A nanobody against the ATP synthase epsilon chain

The binder covers a surface made mostly of beta strands on the ATP synthase epsilon chain from Eubacteriales, where hydrophobic side chains lie among polar and acidic ones. All structures and binding changes described here are a computational model's predictions, not observations.

Target sequence: MEDRIHLCVMTSAGVKYEKIVHYAGLPLEDGDAGILAGHAPLLAAVRDGPVKCEFGNMTEYVCVGNGVVDVLENSVTLLVRAAEAAQDIDLSRAEASERRARERIERKEATTDMLRAKASLQRALARKKTYRLSSEKTPG

Starting nanobody: QVQLVESGGGLVQAGGSLRLSCAASGFTIERMNGYWYRQAPGKEREWVAAILGFRGNTEYADSVKGRFTISRDNAKNTVYLQMNSLKPEDTAVYYCYVSRFTSYWGQGTQVTVSA

Structure prediction before any mutation:
Amino acid sequence: MEDRIHLCVMTSAGVKYEKIVHYAGLPLEDGDAGILAGHAPLLAAVRDGPVKCEFGNMTEYVCVGNGVVDVLENSVTLLVRAAEAAQDIDLSRAEASERRARERIERKEATTDMLRAKASLQRALARKKTYRLSSEKTPG
Amino acid sequence: QVQLVESGGGLVQAGGSLRLSCAASGFTIERMNGYWYRQAPGKEREWVAAILGFRGNTEYADSVKGRFTISRDNAKNTVYLQMNSLKPEDTAVYYCYVSRFTSYWGQGTQVTVSA
């Protein structure tokens, strides 16, 4: 077995991304983590953000919502509330969602669910970041 | 030589039960992810259930939670789907998929649930 990792990203709708990679960059709650083959077992919380997937000389990004990651025996499995490949992200919709979430937070109306508004903002920011990371790099 | 074969499908009345089997030969499933998918006529294939890797934790689509149970018997090299409280909307061809560093699909087994 070379320096390979089986990466699987799942949501409540099933497998959203599955790939054999040599590196997986994960958006953990405590900060970003890079996973290489031989990594020790890890069970950790995942925040909204980009997952970076390197295989061969290619790089791909998947935007994930919050959830958990399990690293065991060169398998990385994310169980997250949302997952979207960078190529499927609609930047205009993400920007609109960000704007709406910021407005709800800034108004501070008594009926505003601040936890939901802040979560919506984080989701929108993660989608924008993932889109931009994918757009800045041409695989080669 | 390498095969993944589903069985246990058939015709059943609503409210009934079936158990699907997905038997592997030519490779070992113990540490692989196991999945069931289904495809109804005119619809896209959809994920149903998963049993994940070495730990064997399970996940289900919302539409089947509480009614379906995925399991694995490593001695028999087989993945199962126990389907209870079946509904007409469960009618579909059911496919087994297993994966880790290699991946395999079964050819499917028909489940038909009559009203």
């Amino acid at each position: 077995m070379e320096d390979r990792i089986h990466l699987c990203v799942m949501t409540s709708a099933g497998v959203k991304y599955e790939k054999i990679v040599h590196y997986a960059g994960l958006p953990l709650e405590d900060g970003d983590a890079g996973i290489l083959a031989g990594h020790a077992p890890l069970l950790a919380a995942v925040r909204d953000g980009p997952v970076k997937c390197e295989f061969g000389n290619m790089t791909e990004y998947v935007c994930v919502g919050n959830g958990v990651v399990d690293v065991l025996e060169n398998s990385v499995t994310l169980l997250v509330r949302a997952a979207e490949a960078a190529q499927d992200i609609d930047l205009s919709r993400a920007e609109a969602s960000e704007r709406r979430a910021r407005e709800r937070i800034e108004r501070k109306e008594a009926t505003t669910d601040m936890l939901r508004a802040k979560a919506s903002l984080q989701r929108a920011l993660a989608r924008k970041k993932t889109y931009r990371l994918s757009s800045e790099k041409t695989p080669g | 030589q390498v095969q993944l074969v589903e069985s246990g499908g058939g015709l059943v009345q609503a409210g009934g039960s079936l158990r699907l089997s997905c038997a592997a030969s030519g490779f070992t499933i113990e540490r692989m992810n196991g999945y069931w998918y289904r495809q109804a006529p005119g619809k896209e294939r959809e994920w149903v259930a998963a049993i994940l890797g070495f730990r064997g934790n399970t996940e289900y689509a919302d539409s089947v939670k509480g009614r379906f149970t995925i399991s694995r018997d490593n001695a028999k090299n087989t993945v199962y789907l126990q389907m209870n409280s079946l509904k007409p909307e469960d009618t579909a061809v059911y496919y087994c998929y297993v994966s880790r560093f290699t991946s395999y699909w079964g050819q499917g087994t028909q489940v038909t649930v009559s009203a």

The target's strands present His6, Cys8, Met10, Glu18, Ile20, Asp70, Leu72, Ser75, Thr77 and Leu79, while neighbouring loops supply Val15 and Glu73. Numbering runs sequentially along each chain, with no antibody scheme. Each step mutates the baseline, the best design so far, and every mutation is in the binder.

We begin with Ser99→Gly in CDR3, where the serine hydrogen-bonds to the target's Glu18. The predicted consequence is that binding worsens greatly, and the model cannot place the variant reliably. Glycine removes the side chain and frees the backbone, which may loosen the loop.

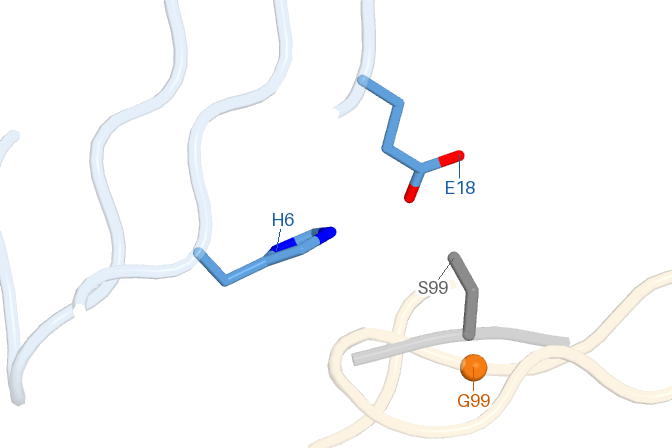
Ser99→Gly overlaid on the earlier pose by His6 and Glu18, with the old side chain gray, the new residue orange and target residues blue. Only one of the repeated predictions is pictured each time, with dashes for its possible hydrogen bonds; the text follows the consensus of the predictions, so the two can differ.

Next comes Arg55→Thr in CDR2. The arginine lies against the target's Asp70 and Leu72 and forms a salt bridge with the aspartate. The variant's predicted affinity sinks far below the baseline, with no dependable binding position. Threonine is short and neutral, so it presumably supplies neither the reach nor the charge.

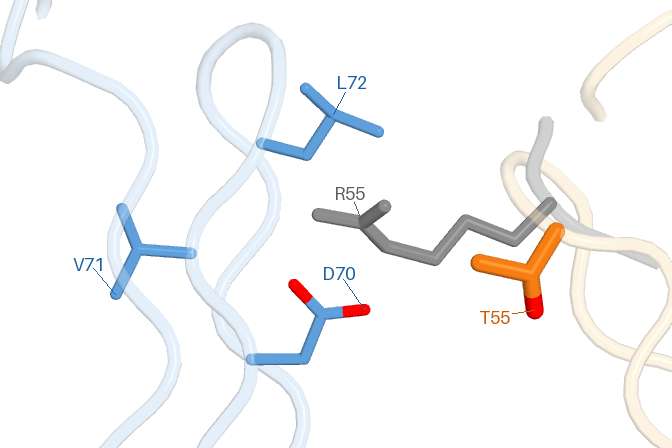
Arg55→Thr overlaid on the earlier pose near Asp70 and Leu72.

The third step is Phe54→Met/Asn57→Gly/Phe101→Ile. In CDR2, Phe54 rests on the target's Leu72 and Asn57 grazes Leu79; in CDR3, Phe101 covers Met1, Arg4, Ile5, His6 and Ile20. In silico, affinity declines steeply, and the complex is uncertain. Losing aromatic surface could matter, but the mutations cannot be judged separately.

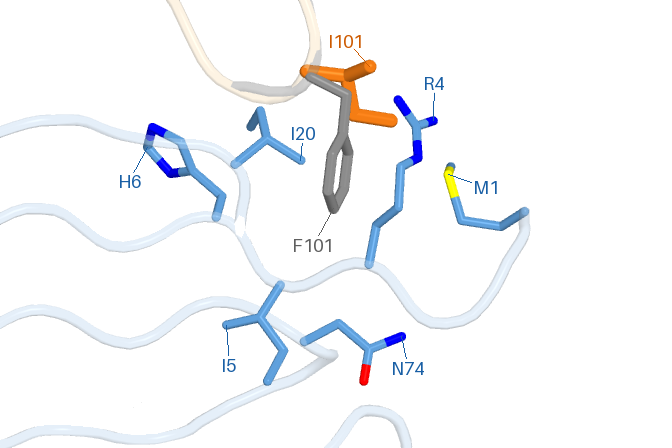
Phe101→Ile overlaid on the earlier pose among Met1, Arg4, Ile5, His6 and Ile20.

Arg55→Tyr returns to the arginine that meets the target's Asp70 and Leu72. Under this mutation, computed affinity goes down sharply, and no trustworthy arrangement emerges. Tyrosine offers bulk and a hydroxyl but no positive charge, suggesting that size cannot replace the salt bridge.

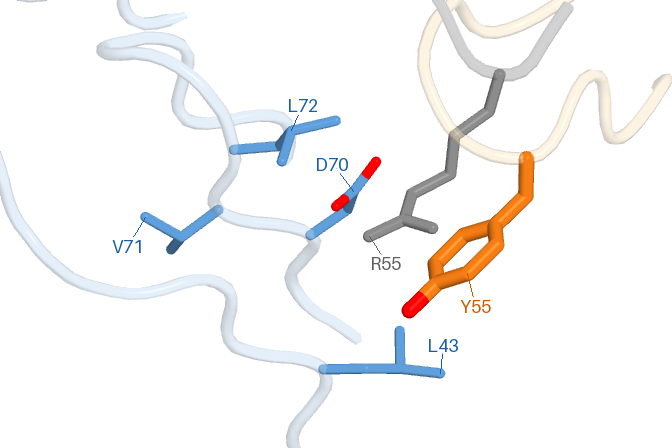
Arg55→Tyr near Leu43, Asp70 and Leu72.

Now consider Leu52→Arg/Phe54→Tyr/Ser99→Gly. Leu52, in CDR2, sits on the target's Met10 and Leu79, Phe54 touches Leu72, and Ser99 bonds to Glu18. In the model, this combination seems to hurt binding badly and leaves the docking unresolved. A charge among hydrophobic residues is plausibly costly, but Gly99 gives a large predicted loss alone, so we learn little about the others.

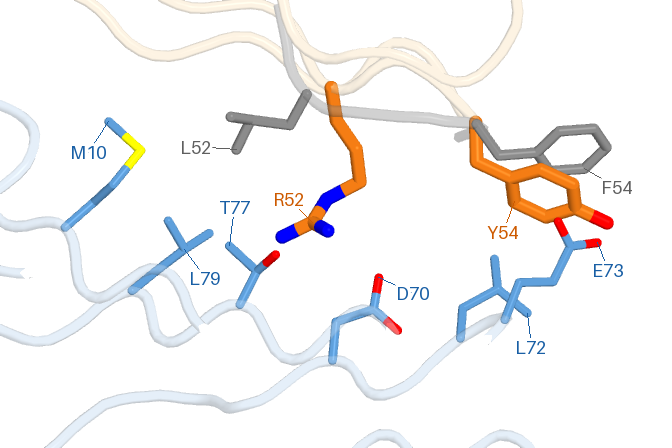
Leu52→Arg/Phe54→Tyr overlaid on the earlier pose near Met10, Leu72 and Leu79.

Ser99→Thr adds a methyl group to the serine that bonds with the target's Glu18. Here predicted binding improves, and the variant becomes the baseline. Thr99 only brushes His6 and Glu18. The binder's Tyr35 gains a hydrogen bond to Glu18 as its Tyr97 loses one, while its Trp47 leaves the target's Ser12 and its Phe101 leaves Met1. A direct bond from position 99 thus looks unnecessary; branched threonine may instead steady the strand leading into CDR3.

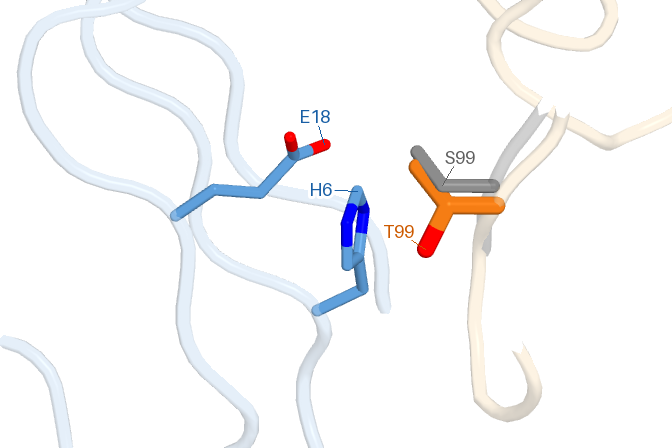
Ser99→Thr beside His6 and Glu18.

Asn57→Thr alters a residue in slight contact with the target's Leu79. Modelled affinity rises above the baseline, so Thr57 is carried forward with Thr99. Threonine touches Leu79 just as lightly, while the binder's Asn33 gains a hydrogen bond to Glu18. The effect may be indirect, since the local contacts do not explain it.

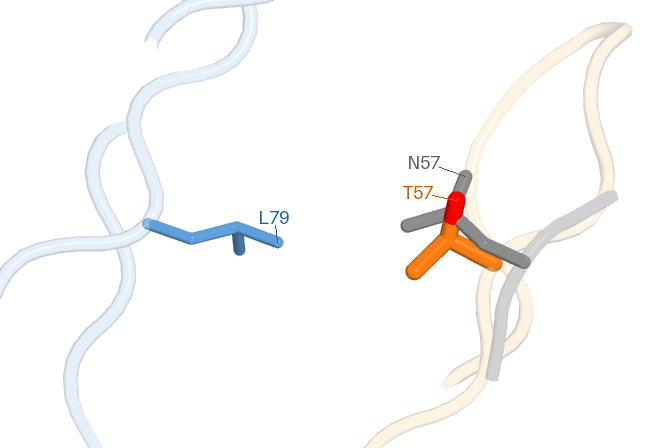
Asn57→Thr beside Leu79.

With Thr99→Glu, an acid replaces the threonine that skims the target's His6 and Glu18. Computed affinity falls far below the baseline, and the model finds no convincing complex. A longer, negative side chain probably crowds and repels Glu18.

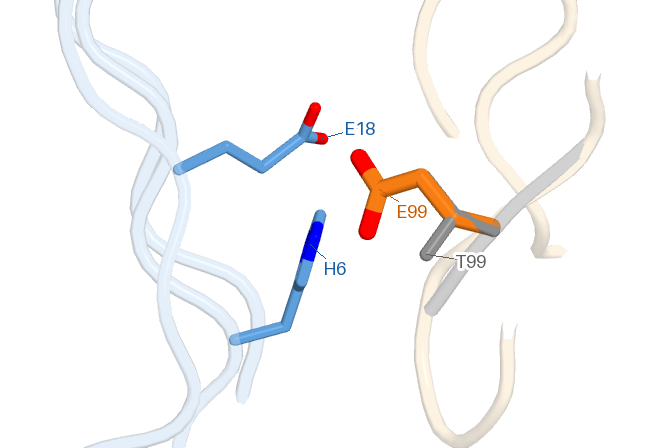
Thr99→Glu overlaid on the earlier pose by His6 and Glu18.

Tyr35→Phe removes a hydroxyl in CDR1. The tyrosine lies against the target's Val15 and Glu18 and hydrogen-bonds to the latter. With this change, predicted affinity drops steeply. Phe35 contacts Met10 and Val15, but the bond to Glu18 is gone, as is the one from the binder's Asn33. Elsewhere in the binder, Thr99 picks up a bond to Glu18, and Trp47 and Leu52 add contacts with Ser12 and Leu79, without making up the loss. The hydroxyl appears to matter as a well-placed partner for the glutamate.

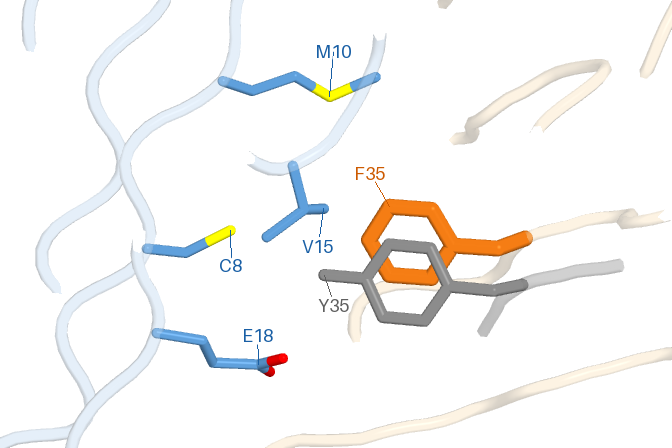
Tyr35→Phe near Met10, Val15 and Glu18.

The next step is Arg31→Lys/Asn33→Tyr/Phe54→His. In CDR1, Arg31 leans on the target's Glu73 and forms a salt bridge with it, and Asn33 bonds to Glu18; Phe54 rests on Leu72. The set seems to help binding in the model, and all three mutations join the baseline. Lys31 keeps the salt bridge. Tyr33 gives up Glu18 to lie across His6, Cys8, Ser75 and Thr77, hydrogen-bonding to Thr77. His54 contacts and hydrogen-bonds to Glu73, while the binder's Glu59 loses a contact with Met10. Broader coverage of the strands and a new polar pairing are plausible reasons, but no single mutation can take the credit.

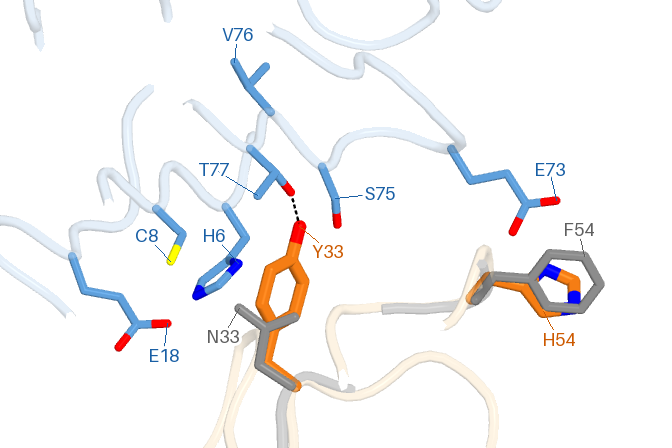
Asn33→Tyr/Phe54→His near His6, Cys8, Glu73, Ser75 and Thr77.

Tyr33→Phe/Tyr35→Arg/Phe101→Leu changes three aromatic residues. Tyr33 covers the target's strands around Thr77, Tyr35 meets Val15 and Glu18, and Phe101 spans Arg4, Ile5, His6 and Ile20. Binding is predicted to worsen greatly, with no reliable placement. Both tyrosine hydroxyls disappear and the side chain at 101 shrinks; any of these changes could contribute.

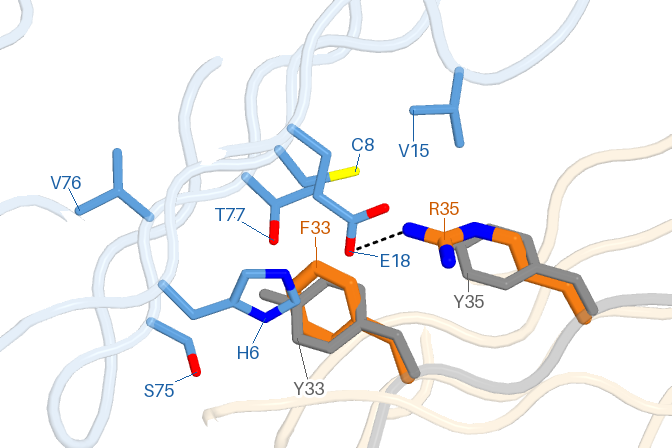
Tyr33→Phe/Tyr35→Arg near His6, Val15, Glu18 and Thr77.

In Tyr33→Asn/Arg55→Ser/Thr99→Ser, the outgoing residues are the ring bonded to the target's Thr77, the arginine paired with Asp70, and the threonine near His6 and Glu18. Expected affinity sinks well below the baseline, by a large margin. Asn33 only skims His6, Cys8 and Thr77, and Ser55 scarcely reaches Asp70. Ser99 bonds to Glu18 again, but the binder's Tyr35 and His54 lose their hydrogen bonds. Its Leu52 shifts from Met10 to Thr77 and Leu79, and its Lys31 adds contact with Glu73. The smaller side chains probably leave too much uncovered, and the lost salt bridge fits the earlier results at 55.

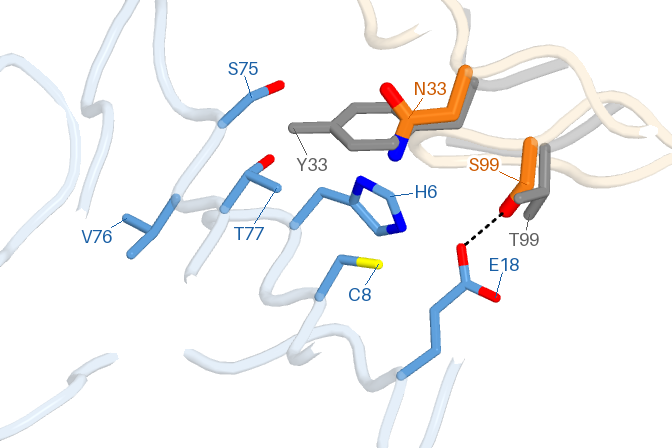
Tyr33→Asn/Thr99→Ser near His6, Cys8, Glu18 and Thr77.

Tyr33→Phe/His54→Arg/Arg55→Phe replaces the binder's partners for the target's Thr77, Glu73 and Asp70, respectively. In silico, affinity declines sharply, and the binding position is unclear. The positive charge moves along by one residue, but Arg54 apparently cannot stand in for Arg55, at least when Tyr33 also loses its hydroxyl.

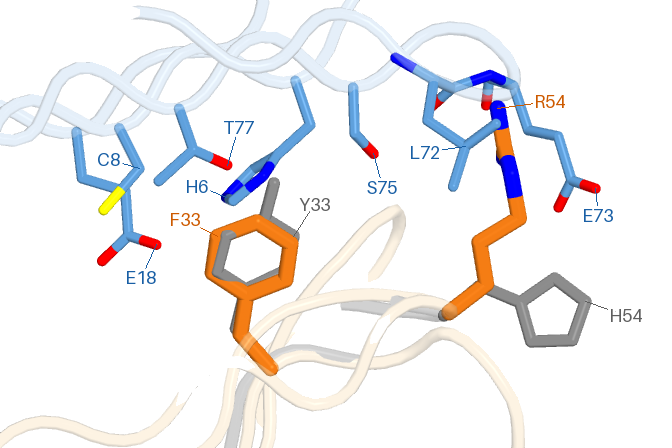
Tyr33→Phe/His54→Arg overlaid on the earlier pose near His6, Leu72, Glu73 and Thr77.

Lys31→Gly removes the side chain that forms a salt bridge with the target's Glu73. Under this mutation, predicted affinity holds about steady, and the baseline keeps lysine. Gly31 makes no lasting contact, and the binder's His54 also loses its bond to Glu73. These interactions seem to add little, perhaps because water competes well for a glutamate on a loop.

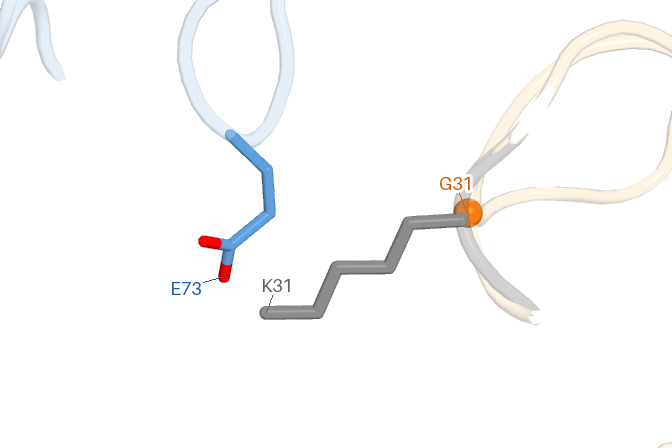
Lys31→Gly beside Glu73.

Tyr33→Arg/Tyr35→Glu/Arg55→Lys replaces the tyrosines bonded to the target's Thr77 and Glu18, along with the arginine on Asp70 and Leu72. This seems to hurt modelled binding severely, and no credible complex results. Glu35 would probably repel Glu18, and Arg33 lacks tyrosine's broad ring. Whether lysine alone could serve at 55 remains open.

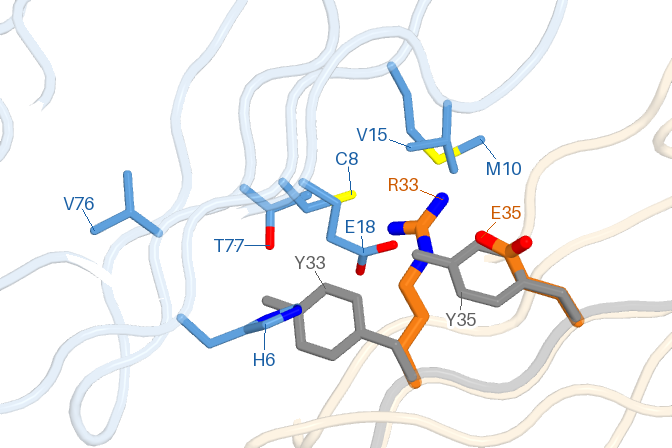
Tyr33→Arg/Tyr35→Glu overlaid on the earlier pose near His6, Val15, Glu18 and Thr77.

The best design overall carries Arg31→Lys/Asn33→Tyr/Phe54→His/Asn57→Thr/Ser99→Thr. It is predicted to bind far better than the start, with a confidently modelled interface.

Final nanobody: QVQLVESGGGLVQAGGSLRLSCAASGFTIEKMYGYWYRQAPGKEREWVAAILGHRGTTEYADSVKGRFTISRDNAKNTVYLQMNSLKPEDTAVYYCYVTRFTSYWGQGTQVTVSA

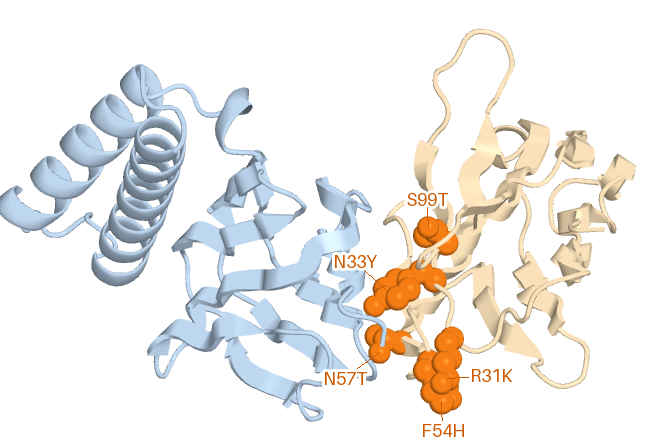
The final complex, with the target pale blue, the binder pale orange and side chains that differ from the start as orange spheres.

What does this target want? The predictions most clearly favor arginine at binder position 55, against the target's Asp70 and Leu72, and tyrosine at 35, with its hydroxyl on Glu18. They prefer threonine at 57 and 99, although neither makes much direct contact. Tyr33 across the strands, His54 at Glu73 and Phe101 by His6 and Ile20 also belong to the favored interface, but are never changed alone. Position 31 tolerates even glycine.

The binder's Trp47, Ala50 and Leu52 give the target's Met10 a hydrophobic cover, its Glu59 rests on Leu79, and its Arg100 lies on His6 and bonds to Ser75 and the Glu73 backbone. None of these is tested individually. The predictions argue against a neutral residue at 55, glycine or an acid at 99, and losing the hydroxyl at 35. They also caution against valuing all salt bridges alike: the one to Asp70 appears important, while the one to Glu73 appears dispensable.